Designing an antibody Fv against a YruB-family glutaredoxin-like protein

The target is a bacterial glutaredoxin-like protein of the YruB family: MKVTVYSTTTCPFCRMLRDYLYSKSIQYEDVLLEEHPDRVDEAVSNSAHMGVPVTVVINDDGSKQTVIGFNKEKLDQIFK

The starting Fv, numbered sequentially along each chain: VH: QVQLVQSGAEVKKPGASVKVSCKAFGYTSTFDSIHWVRQAPGQGLEWVGWIYRGKPITRYAQKFQGRVTMTRDTSISTAYMELSRLRSDDTAVYYCARQDVLPNEALDSWGQGTMVTVSS VL: DIQMTQSPSSVSASVGDRVTIACQASQYVGYDLNWYQQRPGKAPQLLIYAASFLHSGVPSRFSGSGSGTDFTLTINSLQPEDFATYYCQQLLEPPYTFGGGTKLEIK

The two are predicted to dock like this:
């Protein structure tokens, strides 16, 4: 399971997402778009969405799940 | 601060096309979206579509799919919406609005609107 | 598509009143909900983003609350300039639909 989070430092719900992932001991790459402007196209392409946070989960079987915003119900389903 | 200035009012006959422009001033980001929203007289707001500037990605509301094309010319900081096969129920004020991923404020800058009148 | 239902469609109130406007999404939208004010003959202006955060320069008498599918805009101590139409919009997934609007009129 590979987890990538696209976020900003000023994002209202990005801190909530980080706290959630920490509480679940989930390893993830945190892509702070202020520090990685070259990855904004990637973030938008993965979600077809203009906004953060976006969580992309690539499972071991290659399947991909995308969570837009802080959606605790969907995150709980992914990270049981 | 970003200001959006739109092209002037248009009067068209049914079956024609219209192309509305939206020029940004104070524009510094390459990673924003321009949304197009219309409002028929006395009606509410209707989302038409958006264009992401960085890697051109467009999305249109299904009712406009096949009739709308959104483009940008980054060299002059201008976005365009072209609507074809016009009919009388396309009569509306067309707004452009900007969304920047940095900071993550929603549609925080709006153009003044462009009235498009479709009459026979 | 996600349907956004605003209620009431109109409300009459007096200067100094408290007004509450509701917005309901047909599907989960999390916190991706914005509120706009539109004065007659003007473009909409952002009031509230991410359900509850005031846009820069918006008076503190405006507040937003809610998450998931049910959202509320509250205006405390109405001022003369607050008589306008208010729209919610979801920004979770295209089409980024608006509510039908709530017209706030002077009583």
């Amino acid at each position: 399971m590979k987890v990538t989070v696209y976020s900003t430092t000023t994002c209202p719900f990005c801190r909530m997402l980080r706290d959630y992932l920490y509480s679940k001991s989930i390893q993830y790459e945190d892509v702070l778009l202020e520090e990685h402007p070259d990855r904004v196209d990637e973030a938008v392409s993965n979600s077809a969405h203009m906004g953060v946070p976006v969580t992309v989960v690539i499972n071991d079987d290659g399947s991909k799940q995308t969570v837009i915003g802080f959606n605790k119900e969907k995150l709980d389903q992914i990270f049981k | 601060q970003v200001q959006l200035v739109q092209s002037g009012a248009e009067v068209k006959k049914p079956g024609a096309s219209v192309k509305v422009s939206c020029k940004a001033f104070g524009y510094t980001s390459t990673f924003d979206s321009i949304h197009w929203v219309r409002q028929a007289p006395g009606q509410g707001l209707e989302w038409v579509g958006w264009i992401y500037r960085g890697k051109p990605i467009t999305r249109y509301a299904q009712k406009f799919q096949g009739r709308v094309t959104m483009t940008r010319d980054t060299s002059i900081s201008t976005a365009y919406m072209e609507l074809s096969r016009l009919r009388s129920d396309d009569t509306a004020v067309y707004y452009c609005a900007r969304q920047d991923v940095l900071p993550n404020e929603a549609l925080d800058s709006w153009g003044q609107g462009t009235m498009v009148t479709v009459s026979s | 598509d996600i349907q956004m239902t605003q209620s009431p469609s109109s409300v009459s109130a007096s200067v100094g009143d408290r007004v509450t406007i509701a917005c309901q999404a047909s599907q989960y939208v999390g916190y991706d909900l914005n509120w706009y004010q539109q004065r007659p003959g003007k473009a909409p202006q952002l009031l509230i983003y991410a359900a509850s955060f005031l846009h820069s320069g918006v008076p503190s008498r405006f507040s937003g609350s809610g998450s998931g599918t049910d959202f509320t805009l509250t205006i405390n101590s109405l001022q003369p300039e607050d008589f306008a139409t208010y729209y919610c919009q979801q920004l979770l997934e295209p089409p980024y639909t608006f509510g039908g609007g709530t017209k706030l009129e002077i009583k």

All structures and binding outcomes here are a model's predictions, and none has been measured in an experiment.

1. VH Tyr52 to Met, together with VH Ile57 to Leu, lowers computed binding. In the starting design, the Tyr52 ring lies against target Val40, Asp41, Val44 and Met50, and the residue hydrogen-bonds to Asp41, while Ile57 also meets Val44. The variant cannot be placed reliably on the target. Methionine has neither ring nor hydroxyl, a plausible cost, though Leu57 may share the blame. The starting design remains the parent, the best design so far and the basis of the next step.

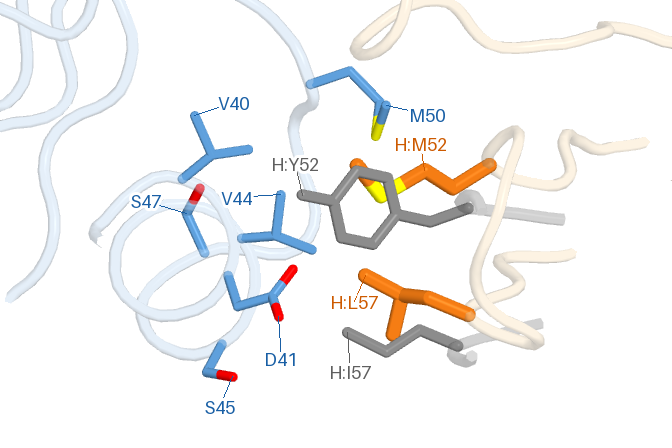
VH Tyr52 to Met and VH Ile57 to Leu, with old side chains in gray, new ones in orange, and target residues including Asp41, Val44 and Met50 in blue. Only one of the repeated predictions is pictured each time, with dashes for its possible hydrogen bonds; the text follows the consensus of the predictions, so the two can differ.

2. VH Tyr52 to Arg with VL Ala50 to Val is predicted to bind more weakly than the parent. No dependable pose emerges, so we can reason only from the old contacts. Arginine might pair with target Asp41, but it would bring charge to the nonpolar patch that tyrosine covers. Valine also adds bulk where VL Ala50 meets target Phe13.

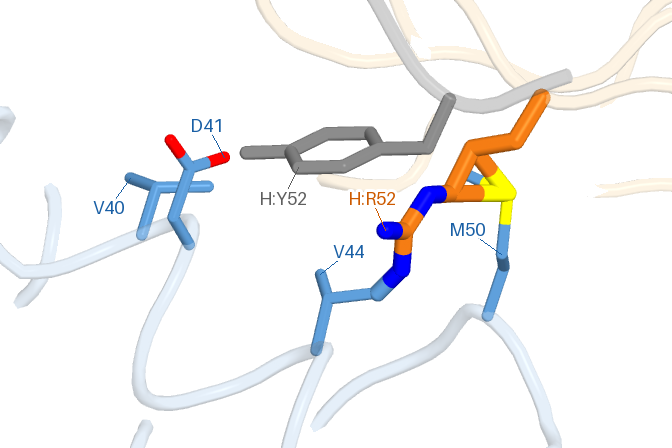
VH Tyr52 to Arg, with target Val40, Asp41, Val44 and Met50.

3. VH Val101 to Phe and VL Tyr31 to Met leave computed binding about level. Val101 touches target Met50, whereas the larger phenylalanine also reaches Leu33, Val40, Val44, Gly51 and Val52. VL Met31 keeps the contact with target Phe13, and VH Leu102 loses target Thr8. A broader footprint need not mean a better design, and the parent stays.

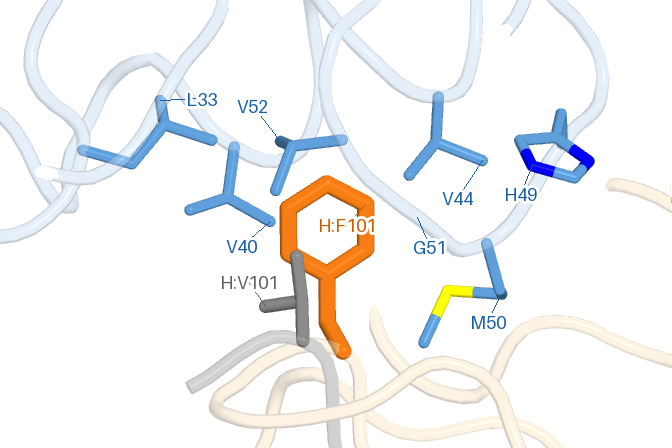
VH Val101 to Phe, with target residues including Leu33, Val40, Val44 and Met50.

4. Pairing VH Tyr52 to Leu with VL Tyr28 to Leu underperforms in silico. In the parent, VL Tyr28 rests against target Asn71, but the variant's contacts are too uncertain to read. Leucine at VH 52 keeps hydrophobicity yet cannot hydrogen-bond to target Asp41 through its side chain. Together with steps 1 and 2, this suggests the site favors tyrosine, although each replacement comes with a second mutation.

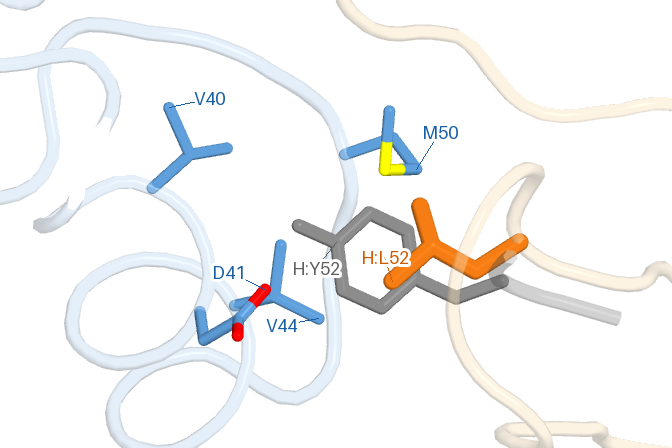
VH Tyr52 to Leu, with target Val40, Asp41, Val44 and Met50.

5. VH Ile57 to Leu plus VL Tyr96 to Arg is predicted to be damaging. The parent's Ile57 contacts target Val44, and Tyr96 grazes target Ala48 and His49. The model finds no convincing arrangement for the variant. Either the changed branching at VH 57 or the new charge at VL 96 could be responsible.

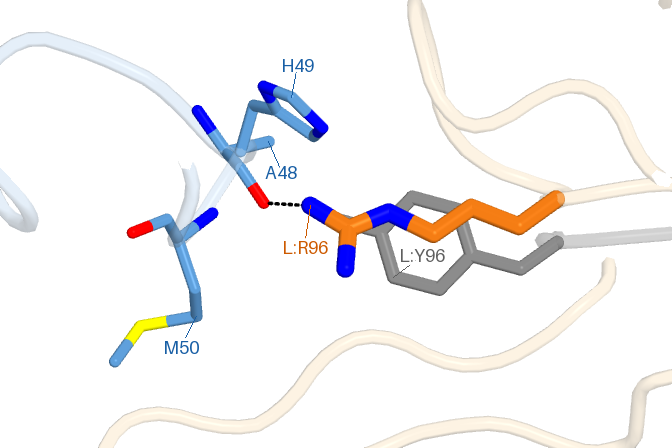
VL Tyr96 to Arg, with target Ala48, His49 and Met50.

6. VL Phe53 to Tyr and VL Leu92 to Ile are predicted to be tolerated, with no clear gain. Either aromatic ring sits against target Pro12. Ile92 only brushes target His49 and Ile68, where leucine makes firm contact with Ile68. Elsewhere, VL Ala50 loses target Phe13, VH Ile57 gains target Ala48, and VL Tyr28 hydrogen-bonds to the backbone of target Phe70. These shifts may cancel, and neither mutation is kept.

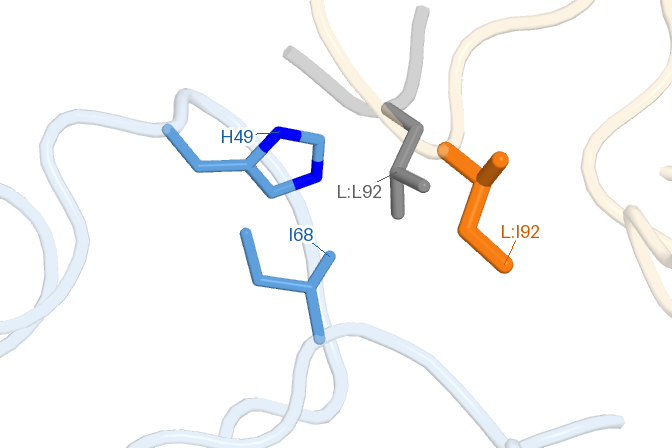
VL Leu92 to Ile, with target His49 and Ile68.

7. With VH Ser33 to Thr alone, computed binding is essentially unchanged. Both side chains touch target Met50, and VH Trp50 picks up target Val44. There seems to be room for the extra methyl group but little reward for it, so the parent keeps serine.

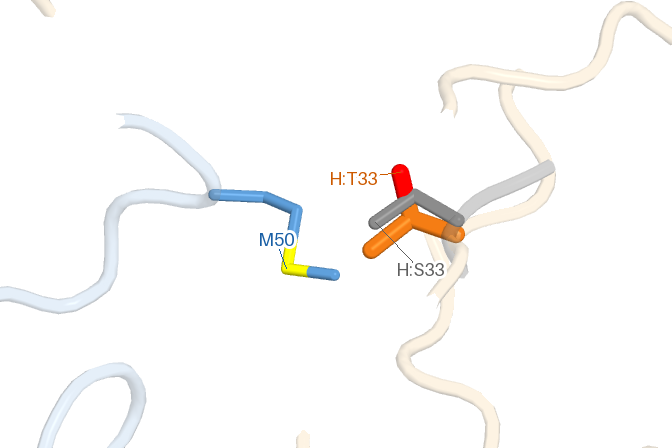
VH Ser33 to Thr, with target Met50.

8. VH Phe31 to Lys combined with VH Gln99 to Ala roughly matches the parent in silico. Lysine gives up target Pro37, keeps Val40 and forms a salt bridge with Asp41. Alanine loses glutamine's hydrogen bond to the backbone of target Met50 and most of its contact with that residue. Meanwhile, VH Val101 gains target Val40 and VH Glu105 gains target Met50. The gains may offset the losses, and the pair is not carried forward.

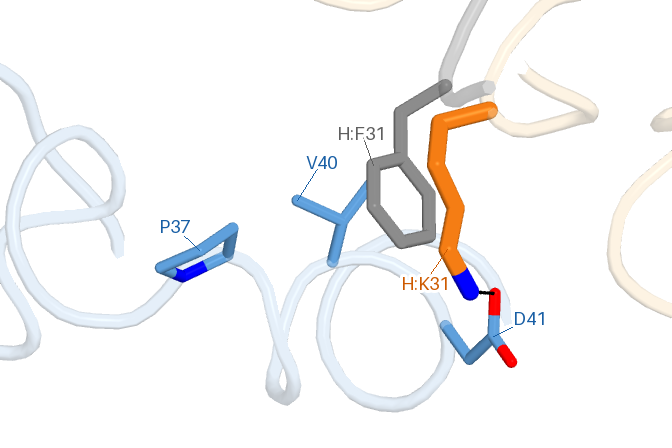
VH Phe31 to Lys, with target Pro37, Val40 and Asp41.

9. The variant with VH Asp32 to Tyr is predicted to bind more tightly and becomes the parent. Old and new side chains alike only skim target Met50, so direct contact does not explain the gain. VH Val101 now reaches target Val40, while VH Gln99 loses its hydrogen bond to the target Met50 backbone. Exchanging a charge for a ring may act indirectly, by changing how the loops settle.

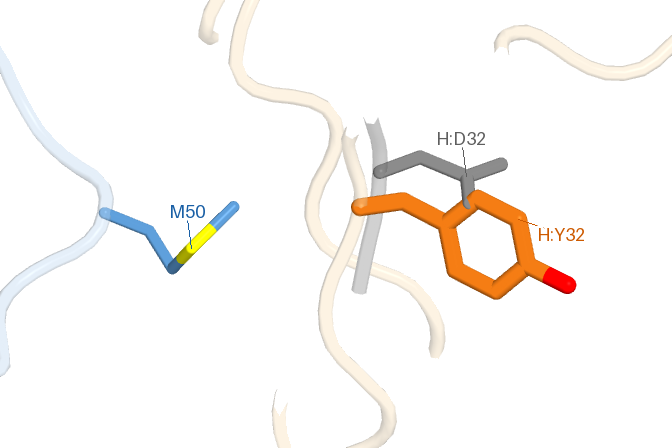
VH Asp32 to Tyr, with target Met50.

10. VH Gln99 to Ile sends computed binding sharply down. Glutamine lies against target Met50, and the isoleucine variant has no trustworthy pose. Because alanine is tolerated in step 8, albeit in another background, losing glutamine is probably not the whole cause. A side chain that branches next to the backbone may fit this position poorly.

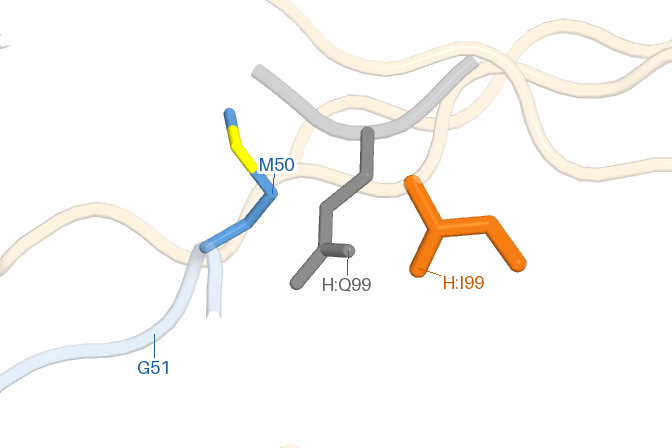
VH Gln99 to Ile, with the variant laid onto the parent's pose beside target Met50 and Gly51.

11. VH Tyr32 to Trp with VH Leu102 to Gln underperforms the parent in silico. Tryptophan, despite its size, stays at the fringe of target Met50. Gln102 trades leucine's contact with target Leu33 for one with Thr8 and a hydrogen bond to Thr10, and VH Val101 loses target Val40. The new polar bond may not repay the lost hydrophobic contacts, though the two mutations cannot be separated.

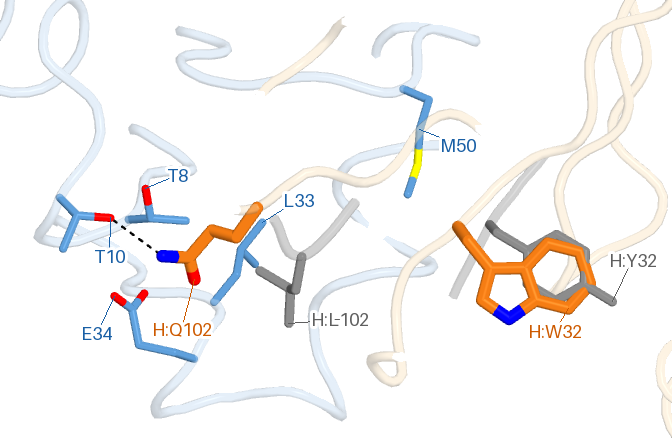
VH Leu102 to Gln and VH Tyr32 to Trp, with target Thr8, Thr10, Leu33, Glu34 and Met50.

12. VH Ser33 to Ala and VH Ala106 to Gly are together predicted to be advantageous, and both join the parent. Ala33 keeps the contact with target Met50 while shedding a hydroxyl, which may suit that nonpolar neighbor. VH 106 has no persistent target contact before or after, but glycine could let its loop adjust, and VH Leu102 does gain target Glu34. Neither mutation can take the credit alone.

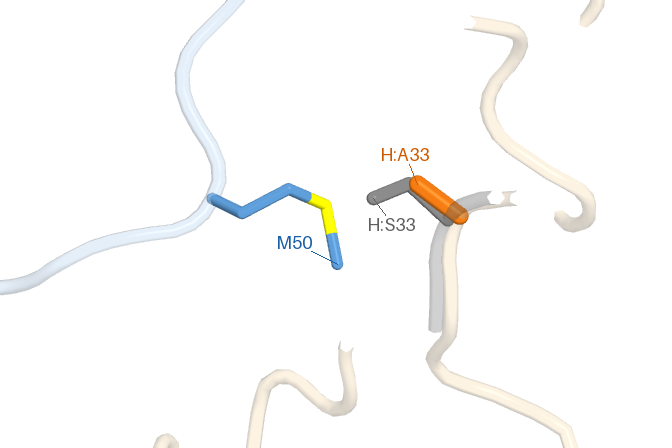
VH Ser33 to Ala, with target Met50.

13. With VH Phe31 to Ala and VH Gln99 to Met, the Fv is predicted to bind far more weakly. Phenylalanine covers target Pro37 and Val40, whereas alanine scarcely reaches Val40. Met99 still meets target Met50. VH Trp50 exchanges target His49 for Val44, and VH Arg59 gains a hydrogen bond to the backbone of target Ala48. Uncovering the helix is a likely cost, though Met99 may contribute.

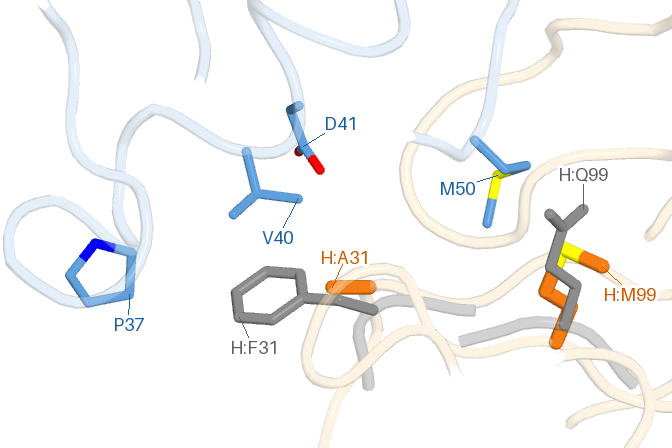
VH Phe31 to Ala and VH Gln99 to Met, with target Pro37, Val40, Asp41 and Met50.

14. VH Phe31 to Val plus VH Leu102 to Gln is predicted to be severely damaging. Valine holds target Val40 but falls short of Pro37. Leu102 in this parent contacts target Thr8, Leu33 and Glu34, while glutamine merely grazes Thr8. VH Trp50 also loses target His49. Both mutations thin out hydrophobic contact, which may account for the size of the drop.

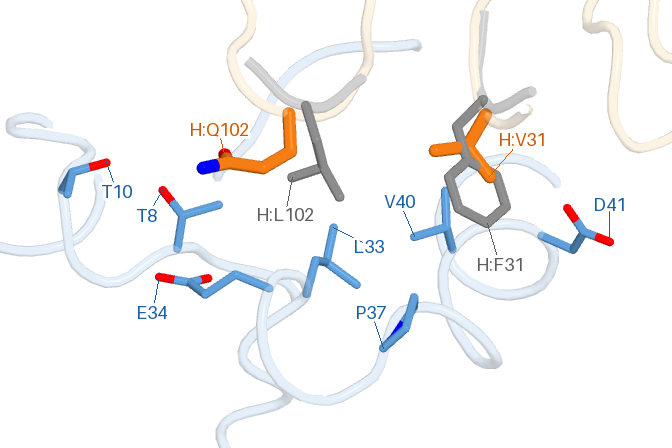
VH Leu102 to Gln and VH Phe31 to Val, with target residues including Thr8, Leu33, Glu34, Pro37 and Val40.

15. VH Gln99 to Glu with VL Phe53 to Arg outperforms the parent in silico, and both mutations are carried forward. Glutamate has nearly the shape of glutamine and stays against target Met50. Arginine remains on target Pro12, perhaps using its long aliphatic stem. VH Trp50 and VL Tyr96 both lose target His49. These contacts do not explain the improvement, and either new charge might contribute.

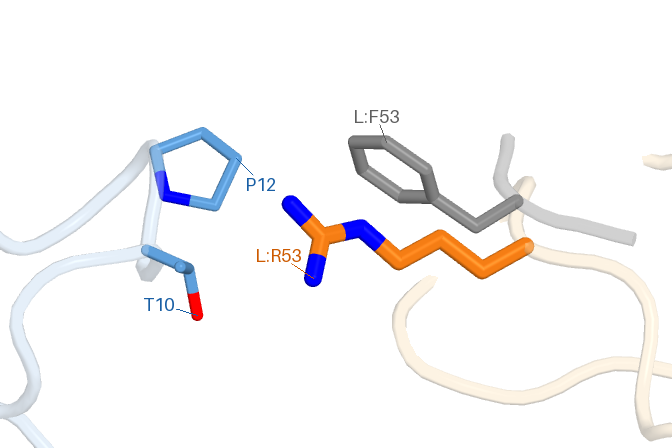
VL Phe53 to Arg, with target Thr10 and Pro12.

16. After VH Gly54 to Leu and VH Glu99 to Thr, computed binding falls steeply. Leu54 presses against target Asp41, which glycine hardly reaches, and Thr99 retains target Met50. VH Arg59 and VL Tyr96 even gain target Ala48 and His49, respectively. The cost may instead lie in a loop that needs glycine, a greasy group beside an acid, or the lost charge at VH 99. Threonine also branches like the isoleucine of step 10.

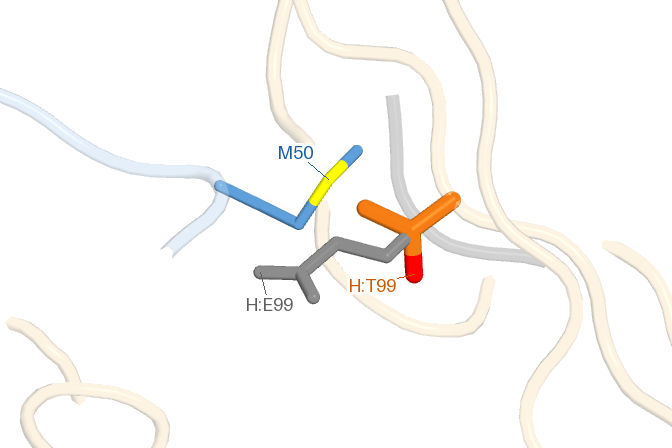
VH Glu99 to Thr, with target Met50.

17. VH Asn104 to Ile, on its own, greatly underperforms in silico. Asparagine sits lightly by target Met50 and Gly51, while isoleucine makes fuller contact with Gly51 and Val52. VH Trp50 adds target Val44, and VL Tyr96 adds target His49. Since contact grows, the cause presumably lies elsewhere, perhaps in a loop shape that favors a small polar residue.

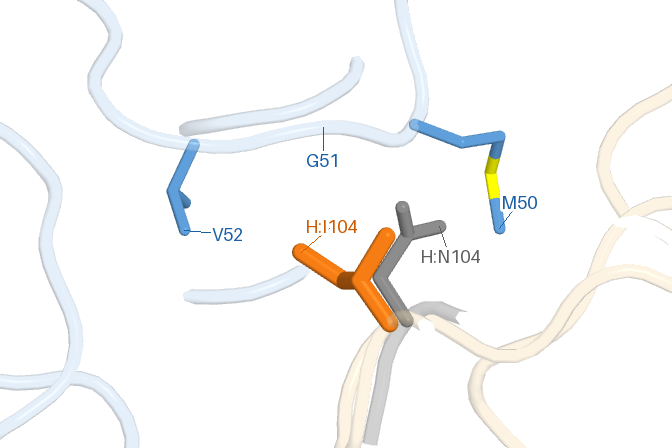
VH Asn104 to Ile, with target Met50, Gly51 and Val52.

18. VH Ala33 to Ser with VH Asn104 to Arg is predicted to bind much more weakly, so the parent stands. The variant's placement is too uncertain to assign contacts. Serine restores the hydroxyl beside target Met50, which earlier parents accommodate. Given step 17, suspicion falls more on the long, charged arginine replacing asparagine near target Met50 and Gly51, but this pair does not isolate it.

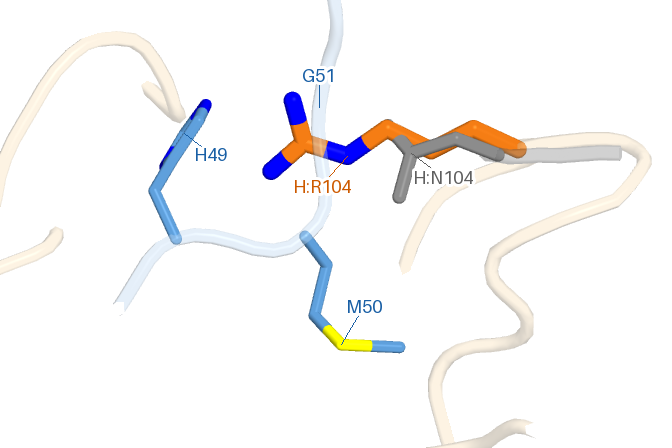
VH Asn104 to Arg, with target His49, Met50 and Gly51.

The best design overall is the one from step 15: VH: QVQLVQSGAEVKKPGASVKVSCKAFGYTSTFYAIHWVRQAPGQGLEWVGWIYRGKPITRYAQKFQGRVTMTRDTSISTAYMELSRLRSDDTAVYYCAREDVLPNEGLDSWGQGTMVTVSS VL: DIQMTQSPSSVSASVGDRVTIACQASQYVGYDLNWYQQRPGKAPQLLIYAASRLHSGVPSRFSGSGSGTDFTLTINSLQPEDFATYYCQQLLEPPYTFGGGTKLEIK

It carries VH Asp32 to Tyr, Ser33 to Ala, Gln99 to Glu and Ala106 to Gly, plus VL Phe53 to Arg. It is predicted to bind far more tightly than the starting design, with moderate confidence in the modelled interface.

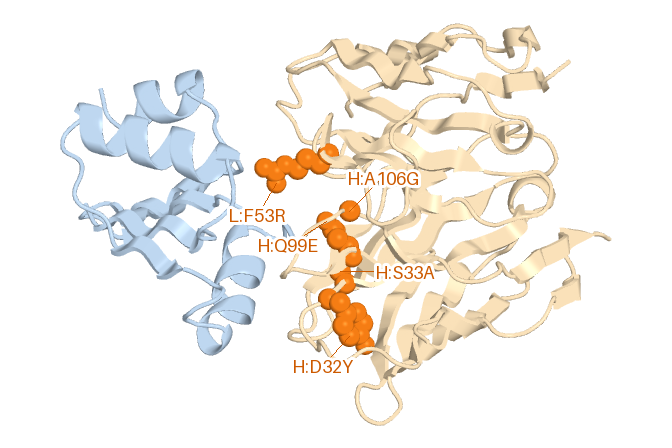
The final complex, with the target in pale blue, the Fv in pale orange, and side chains that differ from the start as orange spheres.

The predictions favor a binder that surrounds target Met50 and covers the helical surface from Pro37 to Ser45. VH Ala33, Trp50, Tyr52, Glu99 and Val101 gather around that methionine. On the helix, the favored residues are VH Tyr52, which combines a ring with a hydrogen bond to target Asp41, hydrophobic VH Ile57, and a large side chain such as phenylalanine at VH 31. VH Lys55 also meets target Asp41, and nonpolar VH Leu102 reaches target Leu33.

Tyrosine is favored over aspartate at VH 32 despite little direct contact. Small residues at VH 33 and 106 are favored as a pair, as are VH Glu99 and VL Arg53. On the VL side, Arg53, Tyr31 and Leu92 meet target Pro12, Phe13 and Ile68, respectively, and appear open to some substitution, while VL Tyr28 and the VL Leu91 backbone supply hydrogen bonds.

The predictions argue most directly against isoleucine at VH 99 or 104. Paired mutations also caution against replacing VH Tyr52 or Gly54, shrinking VH Phe31, and introducing VH Leu57, Thr99, Gln102 or Arg104. Preserving the existing hydrophobic cover is favored over adding bulk simply to touch more of the target.